Side-chain replacements in a minibinder against a DUF4160 domain-containing protein

The target is a bacterial DUF4160 domain-containing protein, with the sequence: MPVLARFYGMVVKMYLQGKEHGMAHIHVIYGECAGVIDVKTGQMLEGDLPAKALTMVREWTAANRDALLEMWETQSFRQLLPLE

The starting binder has the sequence: QRLSRDELIVLAKELIRRSAGRPRMHAYHQRTLHKLEHGSPEERREYVAILNEHVEDLRRNGFLQ

Backbone model:
């Protein structure tokens, strides 16, 4: 399963079968926490992340929104740059 | 090493217990267990992959043995 990015202790992934669930989303893993983030809105759909982690992943998602949507639609995944 | 669906079901139940004081993570793990036990064949494969990767991160970071 391809990891799209790693930064600040977070691992960001997109699963090949996620397209069948309707909305473009990413999975974020951070320690004992995990969350599912809507790519278009940046809202956390499931799970929980500490407030600072959520802020960082939302910033990263916004900066990479077009690439994430492209990868979701094509189901062809690549690594992206981490949050700086 | 990657765990089977049956092994992941046992682990998901433990993660549910560990997260009892964190309502949103508790609900997240309950949903994972539901998908593993009652999901479609595609959902079962997806959640086997998702939980296996989360388990690897937990082990790497010292939250699981």
């Amino acid at each position: 399963m391809p990891v799209l990015a790693r930064f600040y202790g977070m691992v960001v992934k997109m699963y090949l079968q996620g397209k069948e669930h309707g909305m473009a989303h990413i999975h974020v893993i951070y320690g004992e926490c995990a969350g599912v983030i809507d790519v278009k809105t940046g809202q956390m759909l499931e799970g929980d992340l500490p407030a600072k982690a959520l802020t960082m992943v939302r910033e990263w998602t916004a900066a990479n929104r077009d690439a994430l949507l492209e990868m979701w639609e094509t189901q062809s995944f690549r690594q992206l740059l981490p949050l700086e | 090493q990657r765990l089977s669906r049956d092994e992941l079901i046992v682990l998901a139940k433990e993660l549910i217990r560990r997260s009892a004081g964190r309502p949103r993570m508790h609900a997240y793990h309950q949903r994972t267990l539901h998908k593993l036990e009652h999901g479609s064949p595609e959902e079962r494969r997806e959640y086997v992959a998702i939980l296996n990767e989360h388990v690897e991160d937990l082990r790497r970071n010292g939250f699981l043995q």

All structures and binding outcomes described here are computed predictions, and none comes from an experiment.

1. With p.Arg45Ser, the modelled complex seems just as tightly bound as the starting one. Binder Arg45, in helix 3, only grazes target Gln17, and serine makes no lasting contact, so little appears to be lost. The starting sequence remains the working design.

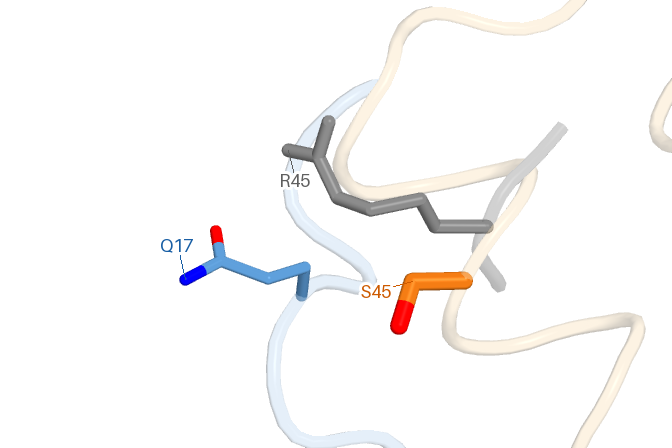
Binder p.Arg45Ser beside target Gln17, with the old side chain in gray, the new one in orange and the target in blue. The close-ups each come from a single predicted structure, whose polar contacts are dashed; the text goes by what most predictions agree on, which may be fewer bonds.

2. Once p.Met25Trp + p.Arg45Leu is made, the predicted interaction is severely undermined, and the mutant is dropped. Binder Met25, in helix 2, nestles against target Cys33, Ala34, Gly47 and Asp48, whereas the mutant cannot be placed reliably. Tryptophan may be too bulky for this site, although its effect is not separated from that of Leu45.

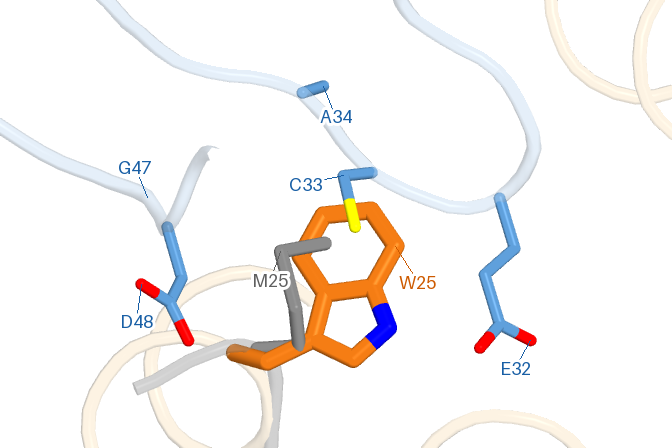
Binder p.Met25Trp with target Cys33, Ala34, Gly47 and Asp48.

3. With p.Arg22Tyr + p.Ile50Thr in place, predicted binding is far weaker than for the working design, which is retained. Binder Arg22, in a loop, forms a salt bridge with target Glu32, and Ile50, in helix 3, rests on target Tyr15 and His27. The mutant has no dependable binding geometry. Losing the charge, making a hydrophobic contact more polar, or both could be responsible.

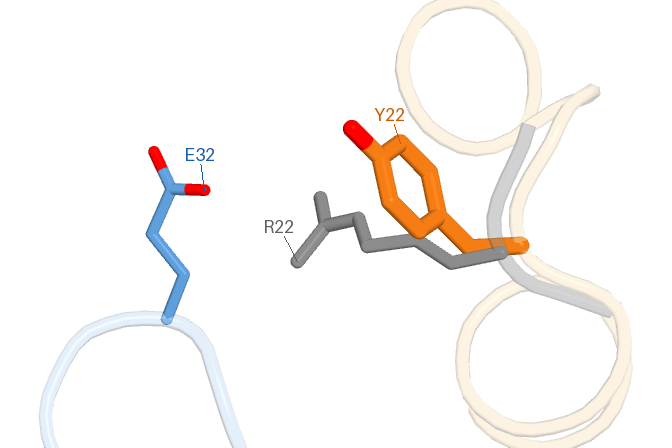
Binder p.Arg22Tyr, overlaid on the earlier design's pose, with target Glu32.

4. The binder carrying p.Ile50Leu is predicted to match the working design and is not adopted. Leucine meets target Tyr15 and His27 as isoleucine does, suggesting that these rings accept either aliphatic shape.

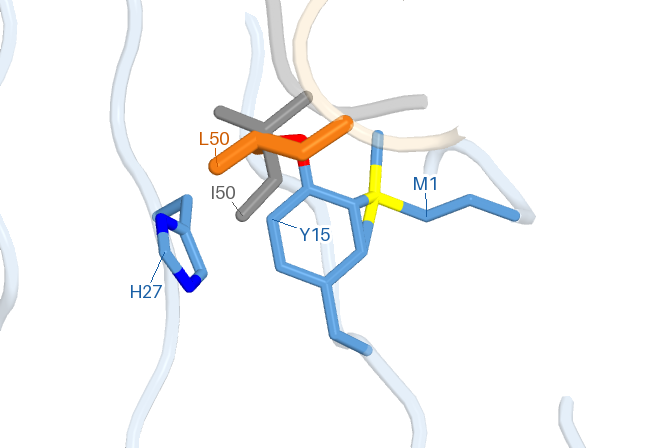
Binder p.Ile50Leu with target Met1, Tyr15 and His27.

5. With p.Met25Lys + p.Asp57Leu, the modelled complex seems more loosely bound, and the pair is discarded. Binder Asp57, in helix 3, lies against target Ile29, but neither new residue can be located with confidence. Lysine may be poorly tolerated where the uncharged binder Met25 fits against the target, though a cost from leucine cannot be excluded.

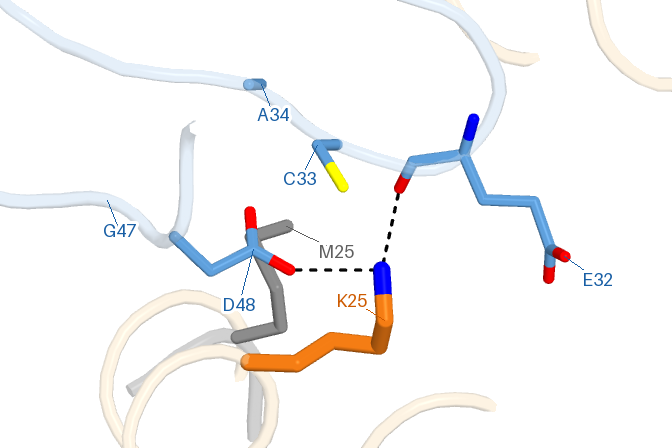
Binder p.Met25Lys with target Cys33, Ala34, Gly47 and Asp48.

6. Once p.Tyr28Glu is made, the computed interaction is greatly weakened, so tyrosine stays. This helix 2 residue of the binder covers target Ala34, Glu46 and Gly47, and no reliable arrangement emerges for the mutant. Glutamate probably both removes a broad packing surface and brings a repelling charge near target Glu46.

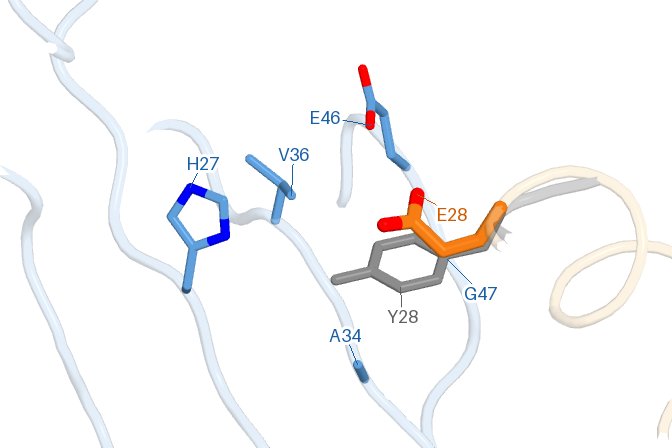
Binder p.Tyr28Glu, overlaid on the earlier design's pose, with target Ala34, Glu46 and Gly47.

7. With p.Phe63His in place, predicted binding is about the same as for the working design, which is unchanged. In this binder loop, histidine keeps phenylalanine's contacts with target Gly31 and Glu32 and adds a hydrogen bond to the latter. Elsewhere, binder Glu42 is no longer near the like charge of target Glu20, while binder Ile50 loses target His27. These changes may offset one another.

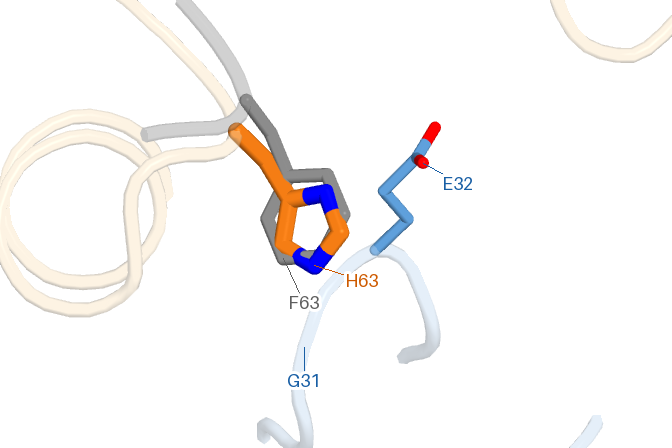
Binder p.Phe63His with target Gly31 and Glu32.

8. The binder carrying p.Glu42Asp + p.Glu46Ile is predicted to outperform the working design by a wide margin and takes its place. In helix 3, binder Glu42 sits near the negative charge of target Glu20, whereas the shorter Asp42 only brushes target Gly18. Binder Ile46 keeps the glutamate's contact with target Gln17 and adds target Tyr15. Binder Arg45 gains a hydrogen bond to the backbone of target Leu16, and binder Glu53 loses target Met1. Reduced repulsion and added hydrophobic packing are both plausible causes, but neither replacement is tested alone.

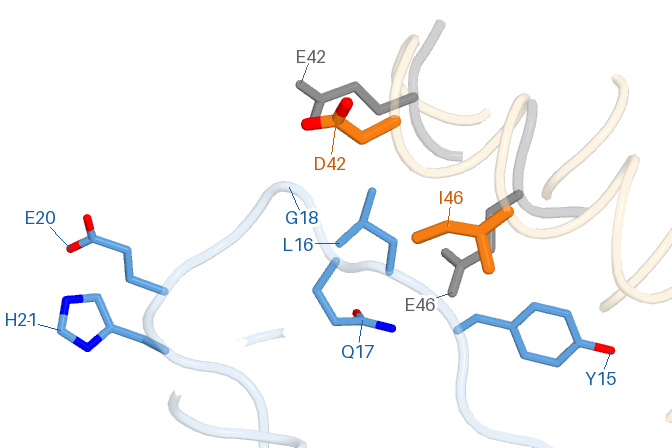
Binder p.Glu42Asp + p.Glu46Ile with target Tyr15, Gln17, Gly18 and Glu20.

9. With p.Asp57Phe, the modelled complex seems more tightly bound, and this mutant becomes the working design. Aspartate contacts only target Ile29, while phenylalanine also reaches target Val11 and Gly31. This largely nonpolar patch probably suits a neutral side chain better than a carboxylate, which is costly to withdraw from water. Binder Arg45 also gains a hydrogen bond to the backbone of target Gln17.

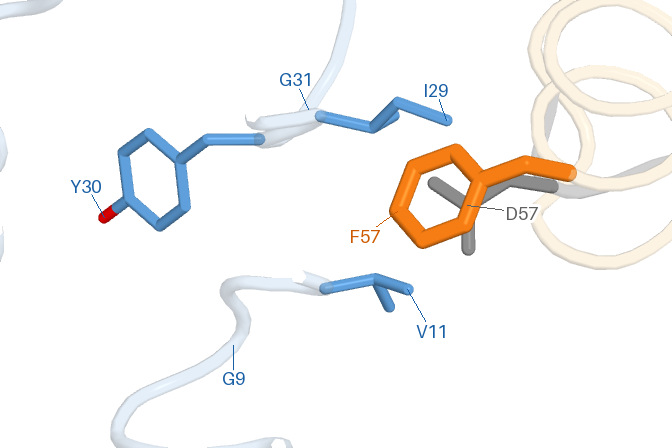
Binder p.Asp57Phe with target Val11, Ile29 and Gly31.

10. Once p.Glu53Asp is made, the predicted interaction is strengthened, and the replacement is carried forward. From binder helix 3, either acid lies against target Lys13 and Tyr15, forming a salt bridge with the first and a hydrogen bond with the second. These unchanged contacts do not explain the gain. Binder Phe57 now also meets target Tyr30, so the shorter side chain may let the helix settle more favorably.

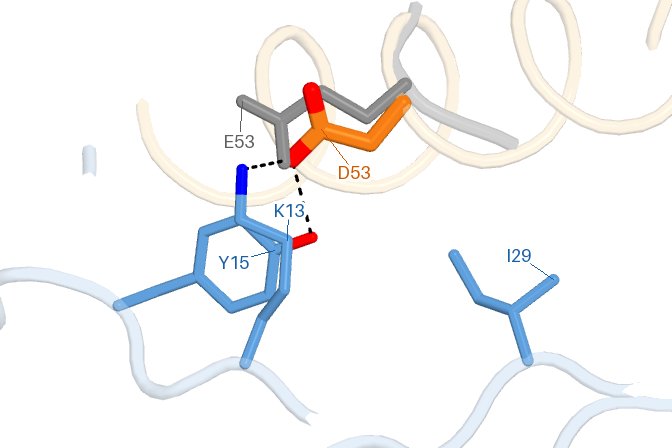
Binder p.Glu53Asp with target Lys13, Tyr15 and Ile29.

11. With p.Met25Ala + p.Asp53Pro in place, computed binding is far weaker than for the working design, and neither replacement is kept. The mutant's position on the target is uncertain. Alanine is probably too short to reproduce the packing of binder Met25, while proline cannot form the salt bridge to target Lys13 and may distort helix 3. Either could account for the loss.

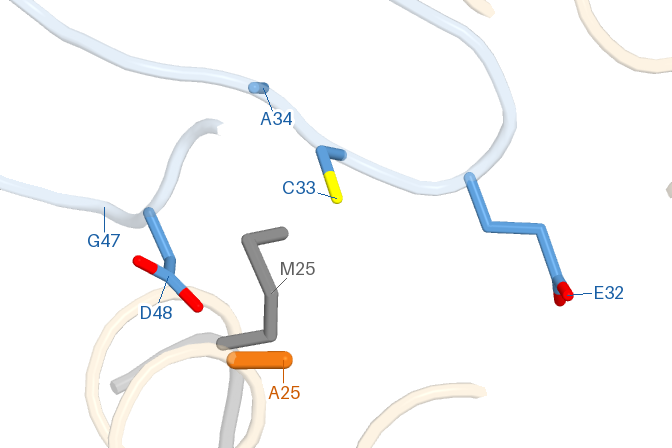
Binder p.Met25Ala, overlaid on the earlier design's pose, with target Cys33, Ala34, Gly47 and Asp48.

12. The binder carrying p.Phe63Ser is expected to match the working design and is set aside. Phenylalanine's packing against target Gly31 and Glu32 shrinks to a faint contact with Glu32, while binder His54 comes to rest on target Ile29. The ring at this loop position thus appears dispensable.

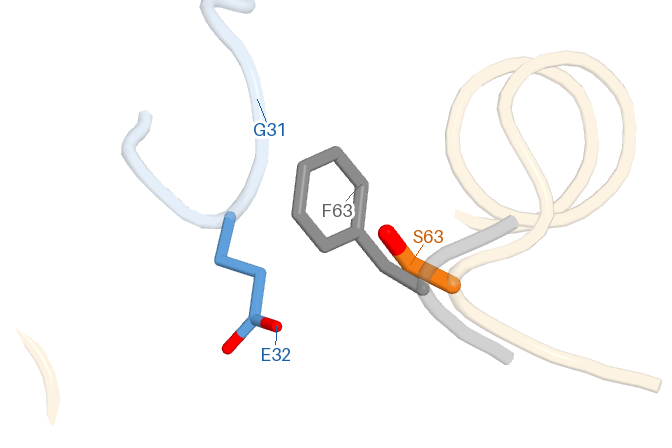
Binder p.Phe63Ser with target Gly31 and Glu32.

13. With p.Arg18Tyr + p.Phe57Ser, the modelled complex seems just as tightly bound, so the working design stands. In helix 1, binder Arg18 skims target Glu32, and tyrosine finds no stable partner. Binder Ser57 trades the ring's packing for a hydrogen bond to the backbone of target Gly31. Binder His54 gains a hydrogen bond to the backbone of target Glu32, and binder Asn61 meets target Gly31, although binder Arg45 loses its bond to target Gln17. The new contacts may compensate for the ring, and the benefit of Phe57 may lie partly in displacing aspartate.

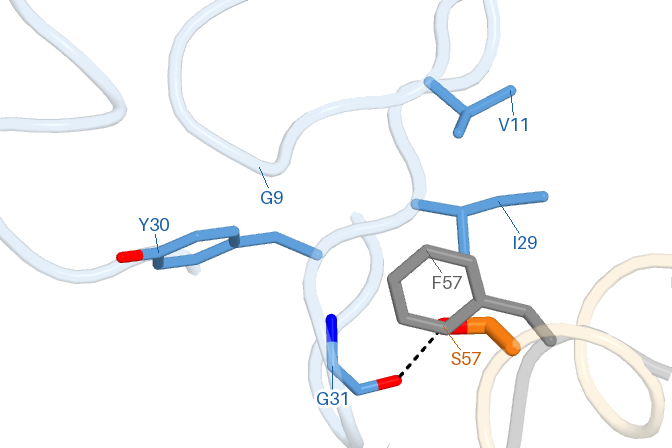
Binder p.Phe57Ser with target Val11, Ile29, Tyr30 and Gly31.

14. Once p.Arg22Lys is made, the predicted interaction is preserved as in the working design, which keeps arginine. Binder Arg22 now makes only marginal contact with target Glu32, and lysine offers the same charge and the same light touch.

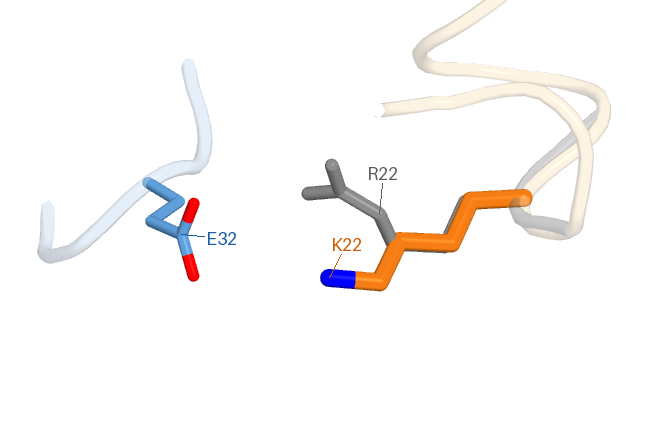
Binder p.Arg22Lys with target Glu32.

15. With p.Ala49Leu in place, expected binding is about the same as for the working design, and alanine is retained. Either residue, in binder helix 3, leans on target Tyr15. The larger leucine reaches no additional partner, and the hydrogen bond from binder Arg45 to target Gln17 is lost.

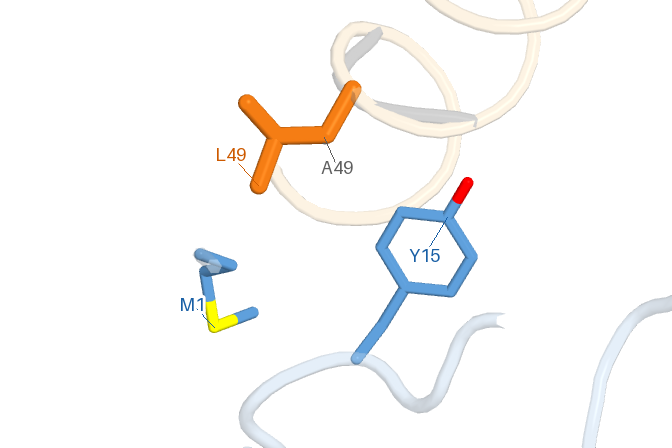
Binder p.Ala49Leu with target Met1 and Tyr15.

16. The binder carrying p.Arg22Asn matches the working design in predicted binding and is not taken further. Asparagine exchanges arginine's slight contact with target Glu32 for a hydrogen bond to target Asp48. A positive charge therefore seems unnecessary here, at least in this background.

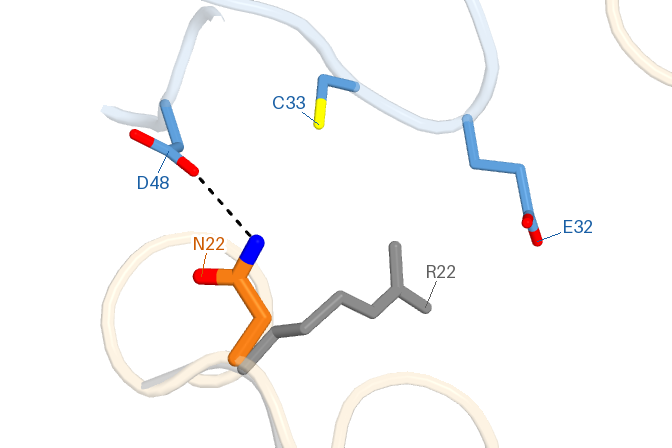
Binder p.Arg22Asn with target Glu32, Cys33 and Asp48.

17. With p.Ile50Glu + p.His54Ile, the modelled complex seems far more loosely bound, and the mutant is rejected. Binder Glu50 hydrogen-bonds to target His27 and reaches target Ile29, but gives up isoleucine's contact with target Tyr15. One helical turn along, Ile54 presses on target Glu32, where histidine lightly touches target Ile29, Glu32, Cys33 and Ala34. Among other shifts, binder Tyr47 gains target His27, binder Met25 loses target Ala34, and binder Arg45 and Ile46 release target Gln17. Partly burying a charge at position 50 may cost more than its hydrogen bond returns, though Ile54 may also contribute.

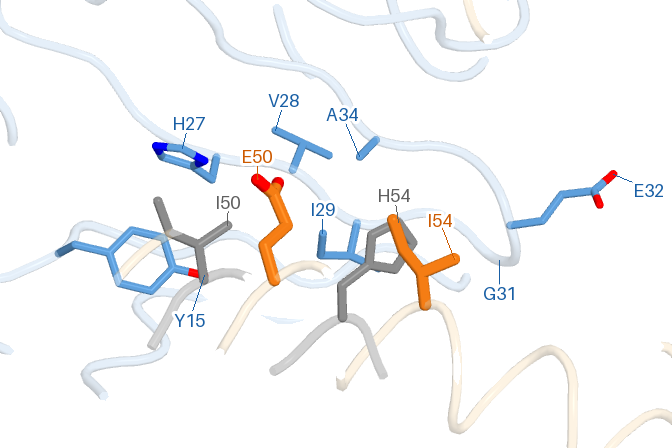
Binder p.Ile50Glu + p.His54Ile with target Tyr15, His27, Ile29 and Glu32.

The best design overall is mutant 10, which carries p.Glu42Asp + p.Glu46Ile + p.Glu53Asp + p.Asp57Phe. Its interface is modelled with confidence, and its predicted binding is far stronger than that of the starting binder.

Its sequence is: QRLSRDELIVLAKELIRRSAGRPRMHAYHQRTLHKLEHGSPDERRIYVAILNDHVEFLRRNGFLQ

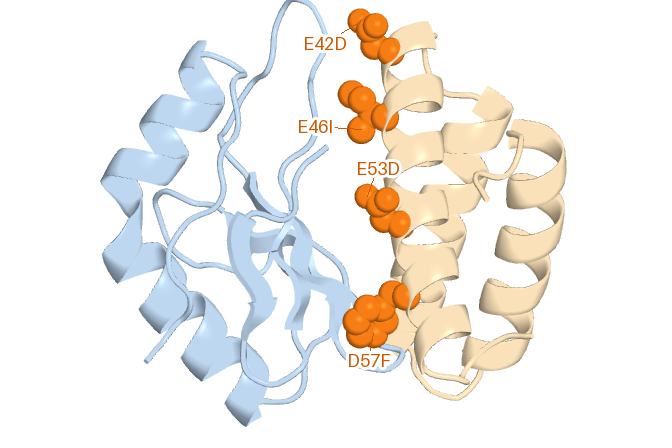
The whole final complex, with the target in pale blue, the binder in pale orange and side chains that differ from the start as orange spheres.

Against this target, the predictions favor an interface carried by binder helices 2 and 3. Helix 2 supplies a flexible, uncharged Met25 and an aromatic Tyr28 over target Ala34 and Gly47. These are flanked by binder Arg24 and Arg31, whose salt bridges to target Asp48 and Glu46 are modelled but not probed by replacement.

In helix 3, the predictions favor Asp42 together with hydrophobic Ile46 beside the target loop around Gln17, and isoleucine or leucine at position 50 against target Tyr15 and His27. They also favor a short acid at position 53, facing target Lys13 and Tyr15, and a neutral residue at position 57, such as phenylalanine over target Val11 and Ile29. Binder positions 22, 45, 49 and 63 each tolerate at least one alternative.

The clearest thing to avoid is glutamate at binder position 28. On the less direct evidence of paired replacements, the predictions also disfavor very bulky, charged or very small residues at position 25, polar or acidic residues at position 50, and proline at position 53.